Mutating a nanobody against a DUF721 domain-containing protein

The target was a DUF721 domain-containing protein from Bacteroidota: MGKGNEYTLKEAIEAMLHAYKLDGKLSEVKLIGTWEKVMGPAIQKYTRKIFIRNRVLYVELASAVLREELSYGKSKIVQSLNEECGGQIIDDIVLT

The starting nanobody, numbered sequentially rather than by an antibody scheme: EVQLVESGGGLVQAGGSLRLSCVASGITSSLFNQAWYRQPPGNERDWVATIVNSLPIYADSVKGRFTVSRDNAKNTLYLQMNSLEPEDTATYYCWDVFGGIWGQGTLVTVSS

Predicted starting complex, target first:
Amino acid sequence: MGKGNEYTLKEAIEAMLHAYKLDGKLSEVKLIGTWEKVMGPAIQKYTRKIFIRNRVLYVELASAVLREELSYGKSKIVQSLNEECGGQIIDDIVLT
Amino acid sequence: EVQLVESGGGLVQAGGSLRLSCVASGITSSLFNQAWYRQPPGNERDWVATIVNSLPIYADSVKGRFTVSRDNAKNTLYLQMNSLEPEDTATYYCWDVFGGIWGQGTLVTVSS
């Protein structure tokens, strides 16, 4: 007989919601952490900022020429990052 | 599936030149973002140069001495190495960044 059945329904729902929020943030951190692995150190060298907002990866690049060249492969970049992370974490990438 | 084969390595005296080649076979879309790395004896792999589409990017240690280029018709990545120094001695690898694959490597030895 366990004494651990004292949680209210409200407490159980709140714990589940917290776990889902944390799980989503961990996935975003994982994806950002794979940027150099997927794109290589040359592109990492020119990356100033990288963050996710509303399932969009924002990448600030220090080179306008590199930004232009990468823009031709945005779909592949999104696909490669999601595949490395084992999920569909982002839907798009914005290069600034 | 992309397969990468490096060639052109060998023994050269300091101040000399070599041209490395990396022939890719398979899906041509993976030729968008390619790189050269090198692994000196007893050390980890170091990045040397990258070509993104038509844009070459170099590590500081090789800038001005090495030139990366690509012939898309032959699916071949090149590394022209000039003014070689003993510190350039390493196994050189090509890398297809989107495919995440490596070639077998080609050994370059620069003697003093």

Every structure and binding effect described here was predicted by computation, and none was measured.

Round 1 made the mutation G100K in the nanobody's CDR3 loop, and the result was superior to the start by the score. Glycine had made no lasting contact, whereas lysine formed a salt bridge with target E84. A long, positive side chain probably helped by reaching a negative charge that glycine could not use. This design became the parent, the base for further mutations.

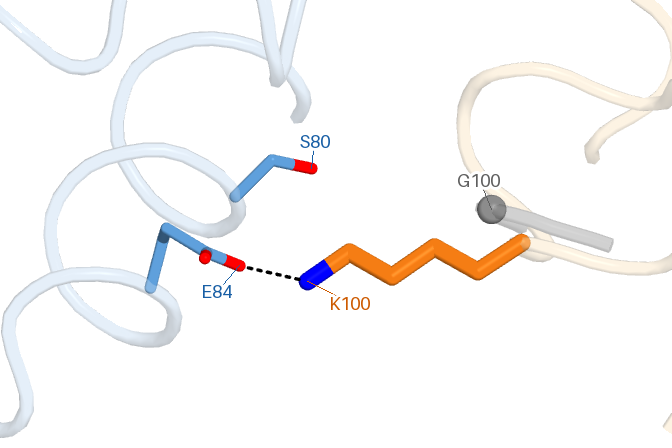
G100K, with the old residue in gray, the new in orange, and target S80 and E84 in blue. These views use one predicted model apiece and draw its polar contacts as dashes; the text counts only contacts that most of the models share.

Round 2 tried F98L, also in CDR3, which scored as inferior to the parent. Phenylalanine had rested against target M39, K76, I77 and S80. Leucine kept the others but lost S80, suggesting that the broad ring covered this patch better.

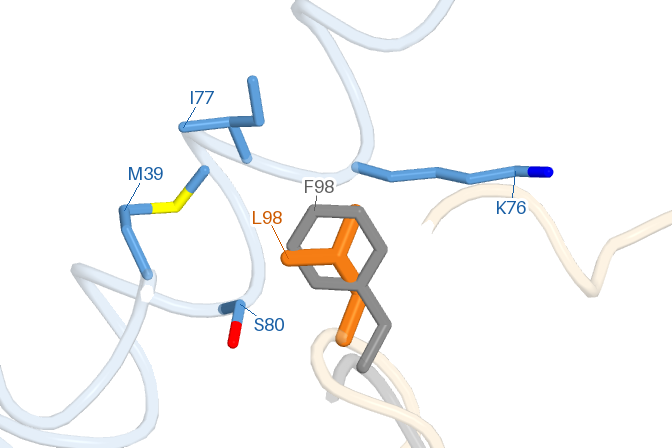
F98L beside target M39, K76, I77 and S80.

In round 3, I57L in CDR2 was inferior by the score. Both isomers lay against target A42 and Y46, while target E69 traded a contact with binder F32 for one with binder L55. These small shifts do not readily explain the result.

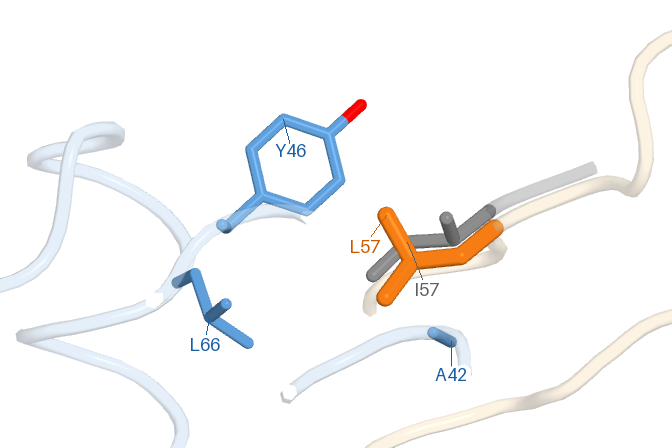
I57L with target A42, Y46 and L66.

Round 4 brought L55E+Y58F to CDR2, and the score judged the pair inferior. Leucine had touched target V65 and L66. Glutamate kept V65, left L66 and sat against target E69, where like charges may have repelled. Binder position 58 also lost a backbone hydrogen bond with target K45, so either mutation could have been responsible.

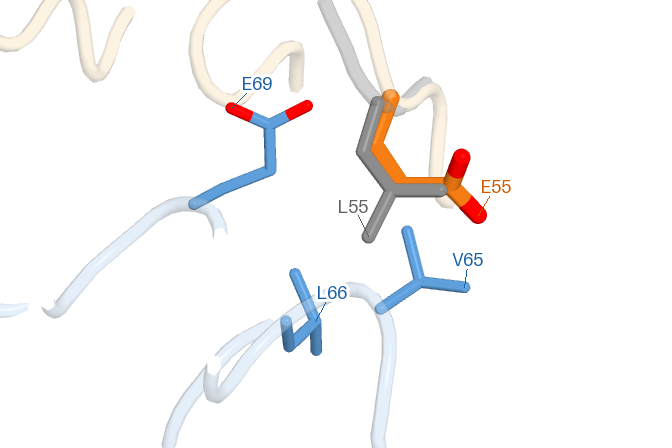
L55E near target V65, L66 and E69.

I57F+F98L, in round 5, proved inferior to the parent. The ring at 57 added target L66 to its contacts with A42 and Y46. Binder L98 lost target M39 and met S80 through a backbone hydrogen bond. In CDR1, binder F32 let go of target E69, L70 and G73, while its neighbors S30 and L31 picked up contacts nearby. The new contacts apparently did not repay the losses.

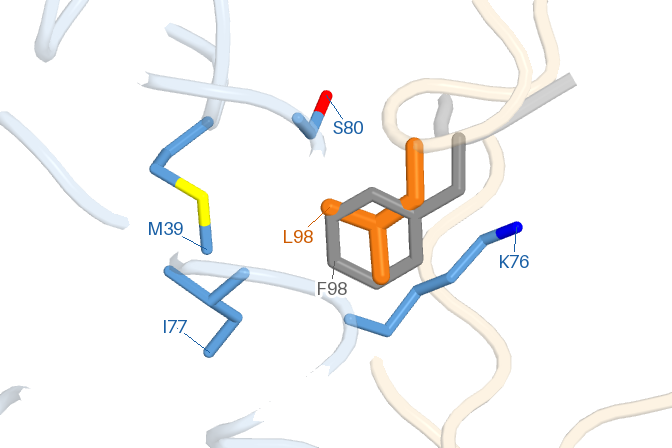
F98L among target M39, K76, I77 and S80.

Round 6 combined F32E+I57L and was inferior by the score. Binder F32 had covered target E69, L70 and G73, but glutamate found no stable partner, perhaps because it was ill suited to a greasy patch with an acidic edge. Binder L31 stepped in against target L70, G73 and I77, and binder S54 lost its hydrogen bond to E69. I57L kept its contacts but had already been unfavorable alone, leaving the glutamate's share uncertain.

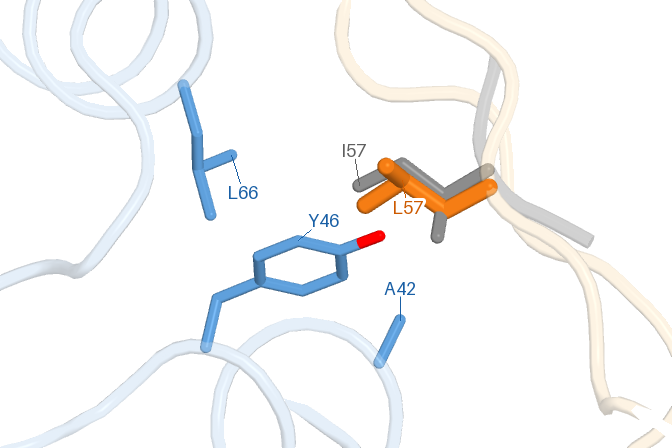
I57L alongside target A42, Y46 and L66.

For round 7 the mutations were L55G+Y58R, and the design was far inferior to the parent. It could not be placed reliably on the target, so its contacts are unknown. Glycine removed the side chain that had lain on target V65 and L66 and may have loosened CDR2, though the arginine could also have contributed.

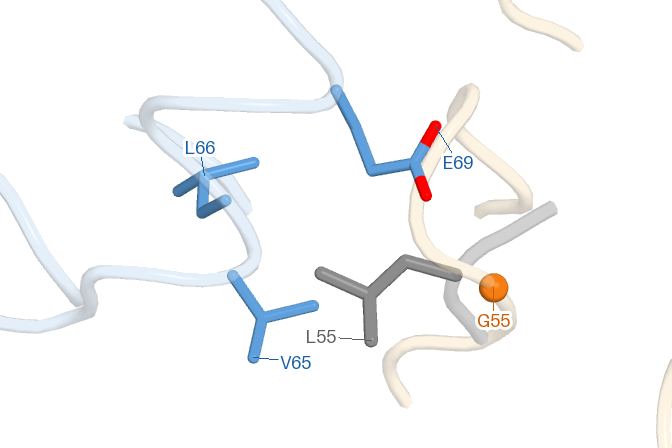
L55G laid onto the parent's pose, with target V65, L66 and E69.

Round 8 tested V52T+L55Y, which came out far inferior by the score. Binder V52 had nestled among target I43, L66 and L70, and threonine lost I43 while bringing a hydroxyl into these oily surroundings. Tyrosine kept target V65 and L66, touched E69 and hydrogen-bonded to S63. Burying a polar group or accommodating a larger ring may have cost more than those additions returned.

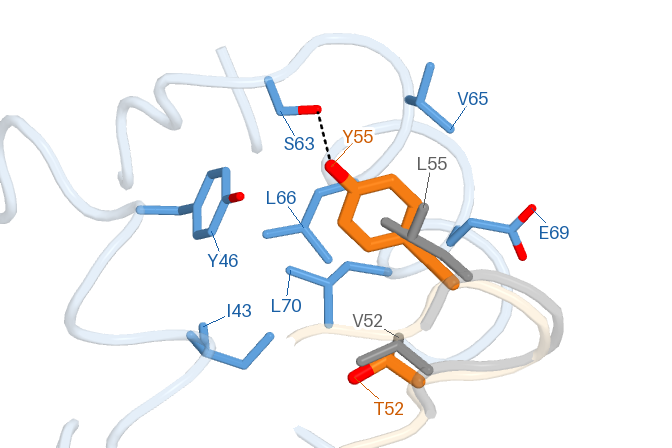
V52T+L55Y with target I43, Y46, S63, V65, L66, E69 and L70.

With N53V in CDR2, round 9 gave an inferior design. Asparagine had both touched target E69 and hydrogen-bonded to it, and valine, with no side-chain donor, could only touch it. Binder F32 also came away from target E69 and L70. The missing bond was a plausible cause.

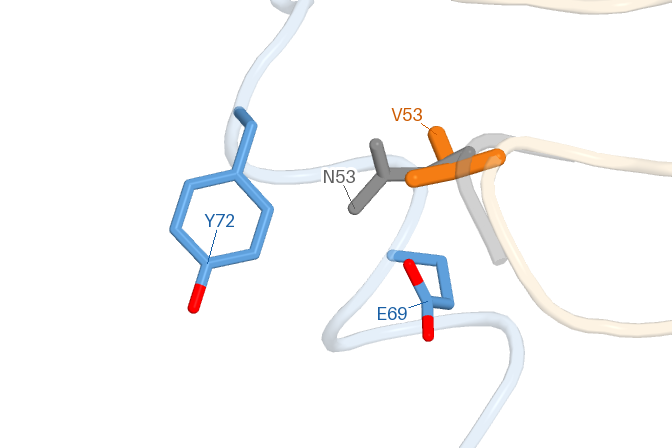
N53V next to target E69 and Y72.

Round 10 put N53W at the same position and was likewise inferior by the score. Tryptophan leaned on target E69 and Y72 and hydrogen-bonded to the backbone of E69, while binder F32 again lost E69 and L70. Together, these rounds suggest that a small amide suited both the target glutamate and the packing of F32.

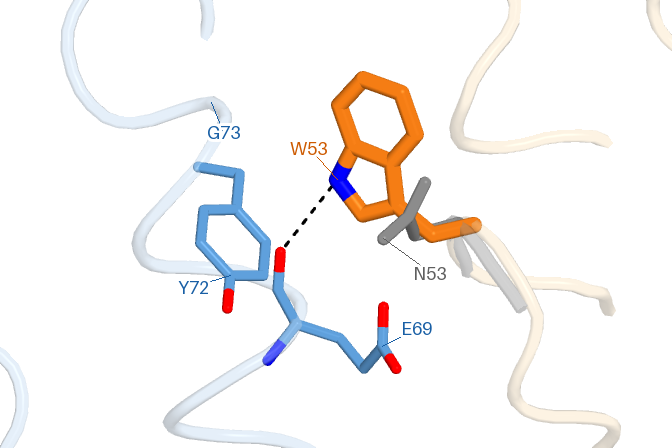
N53W with target E69, Y72 and G73.

In round 11, S54P+K100R scored as far inferior to the parent. Arginine made salt bridges with target E83 and E84, where lysine had reached only E84. In CDR2, however, proline replaced serine's hydrogen bond to target E69 with simple packing, and binder N53 lost its hold on E69 as well. Proline's constrained backbone may have distorted the loop, although neither mutation was tested alone.

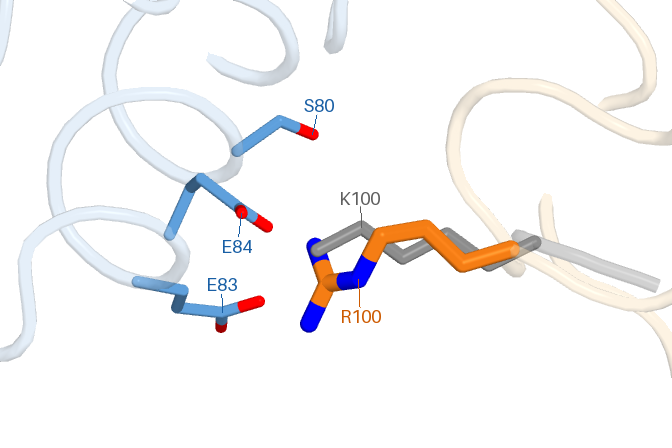
K100R beside target S80, E83 and E84.

Round 12 paired N33L+S54R, and the score rated it superior. In CDR1, asparagine had only grazed target M39 and I43, whereas leucine settled against I43. Arginine gave up serine's hydrogen bond and merely brushed target E69. Binder L55 gained E69, and binder V97 and F98 lost their packing against M39. Better hydrophobic fit at 33 or a positive charge near E69 could explain the gain, but the two cannot be separated. Both mutations joined G100K in the new parent.

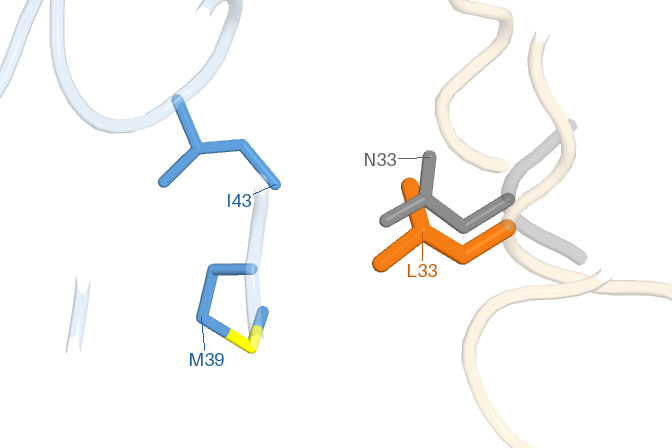
N33L near target M39 and I43.

F32M, in round 13, was about level with this parent by the score. The ring had spanned target E69, L70, Y72 and G73, while methionine held no consistent contact. Binder L31 moved onto target G73 and I77 and perhaps compensated, though CDR2 also shed some contacts. The parent kept F32.

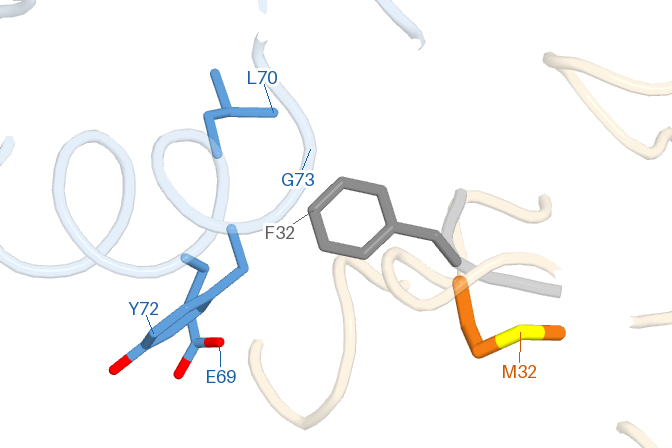
F32M with target E69, L70, Y72 and G73.

Round 14 introduced I57Q+V97P, a far inferior combination by the score. Glutamine kept target A42 but lost Y46, binder T50 left A42, and the salt bridge from binder D60 to target K45 disappeared. In CDR3, proline only skimmed the target, as valine had. A polar residue on a hydrophobic patch, a constrained CDR3 or both may have been to blame.

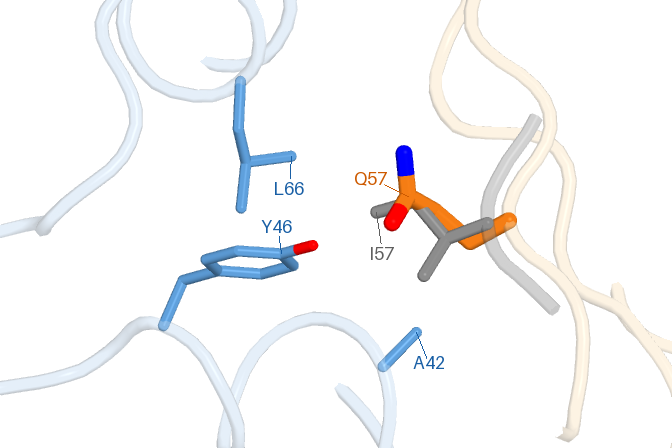
I57Q beside target A42, Y46 and L66.

In round 15, L55R was inferior to the parent. Arginine retained leucine's contacts with target V65 and E69, but lost L66 and formed no salt bridge. Glutamate had lost L66 too, which suggests that this spot preferred a nonpolar side chain to either charge.

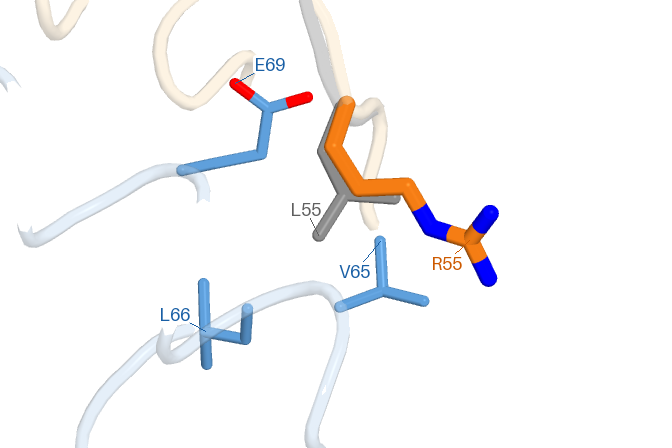
L55R alongside target V65, L66 and E69.

Round 16 tried S30D+F98L, and the score was essentially unchanged. In CDR1, serine had hardly reached target K76, while aspartate formed a salt bridge with it. Leucine kept the ring's contacts with target K76, I77 and S80 and added a backbone hydrogen bond with S80. The bridge may have offset a cost of F98L, or leucine may have been better tolerated in this parent. Neither mutation was kept.

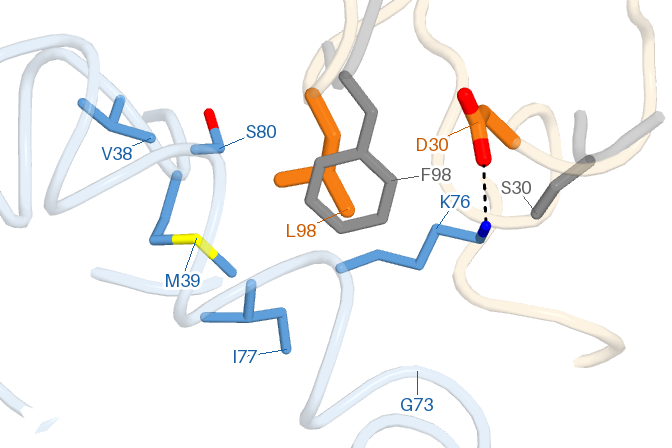
S30D+F98L with target V38, M39, G73, K76, I77 and S80.

The best design overall was N33L+S54R+G100K, far superior to the start by the score and with a confidently predicted interface: EVQLVESGGGLVQAGGSLRLSCVASGITSSLFLQAWYRQPPGNERDWVATIVNRLPIYADSVKGRFTVSRDNAKNTLYLQMNSLEPEDTATYYCWDVFGKIWGQGTLVTVSS

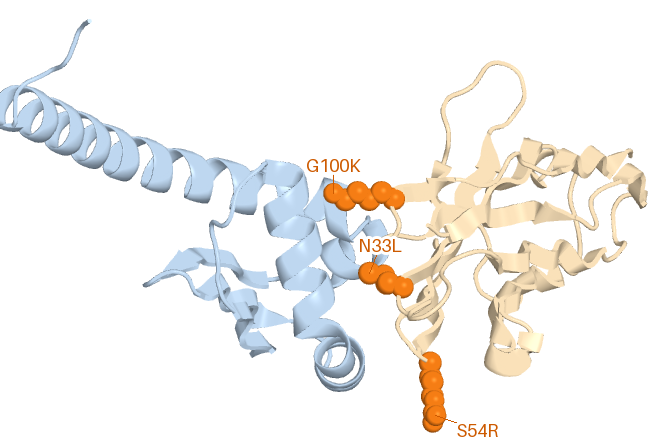
The final complex, with the target pale blue, the binder pale orange and the side chains of N33L+S54R+G100K as orange spheres.

Against this target, the predictions favored nonpolar side chains fitted closely to its helices. Binder L33 and V52 met target I43, V52 and L55 covered the patch of V65, L66 and L70, and I57 lay on A42 and Y46, with binder W47 and T50 also against A42. Binder F98 covered target K76, I77 and S80. Binder F32 made broad contact too, but could give way to methionine with little change.

Around that core, the favored polar pairings were binder N53 with target E69, binder D60 with target K45, and binder K100 with target E84, the only gain traced to a single mutation. Position 54 accepted arginine in company with L33. The predictions disfavored charge at 55, valine or tryptophan at 53, and even leucine at 57. Designs with proline or glycine introduced into the contact loops, or polar residues at 52 or 57, fared worst, although each of those mutations came paired with another.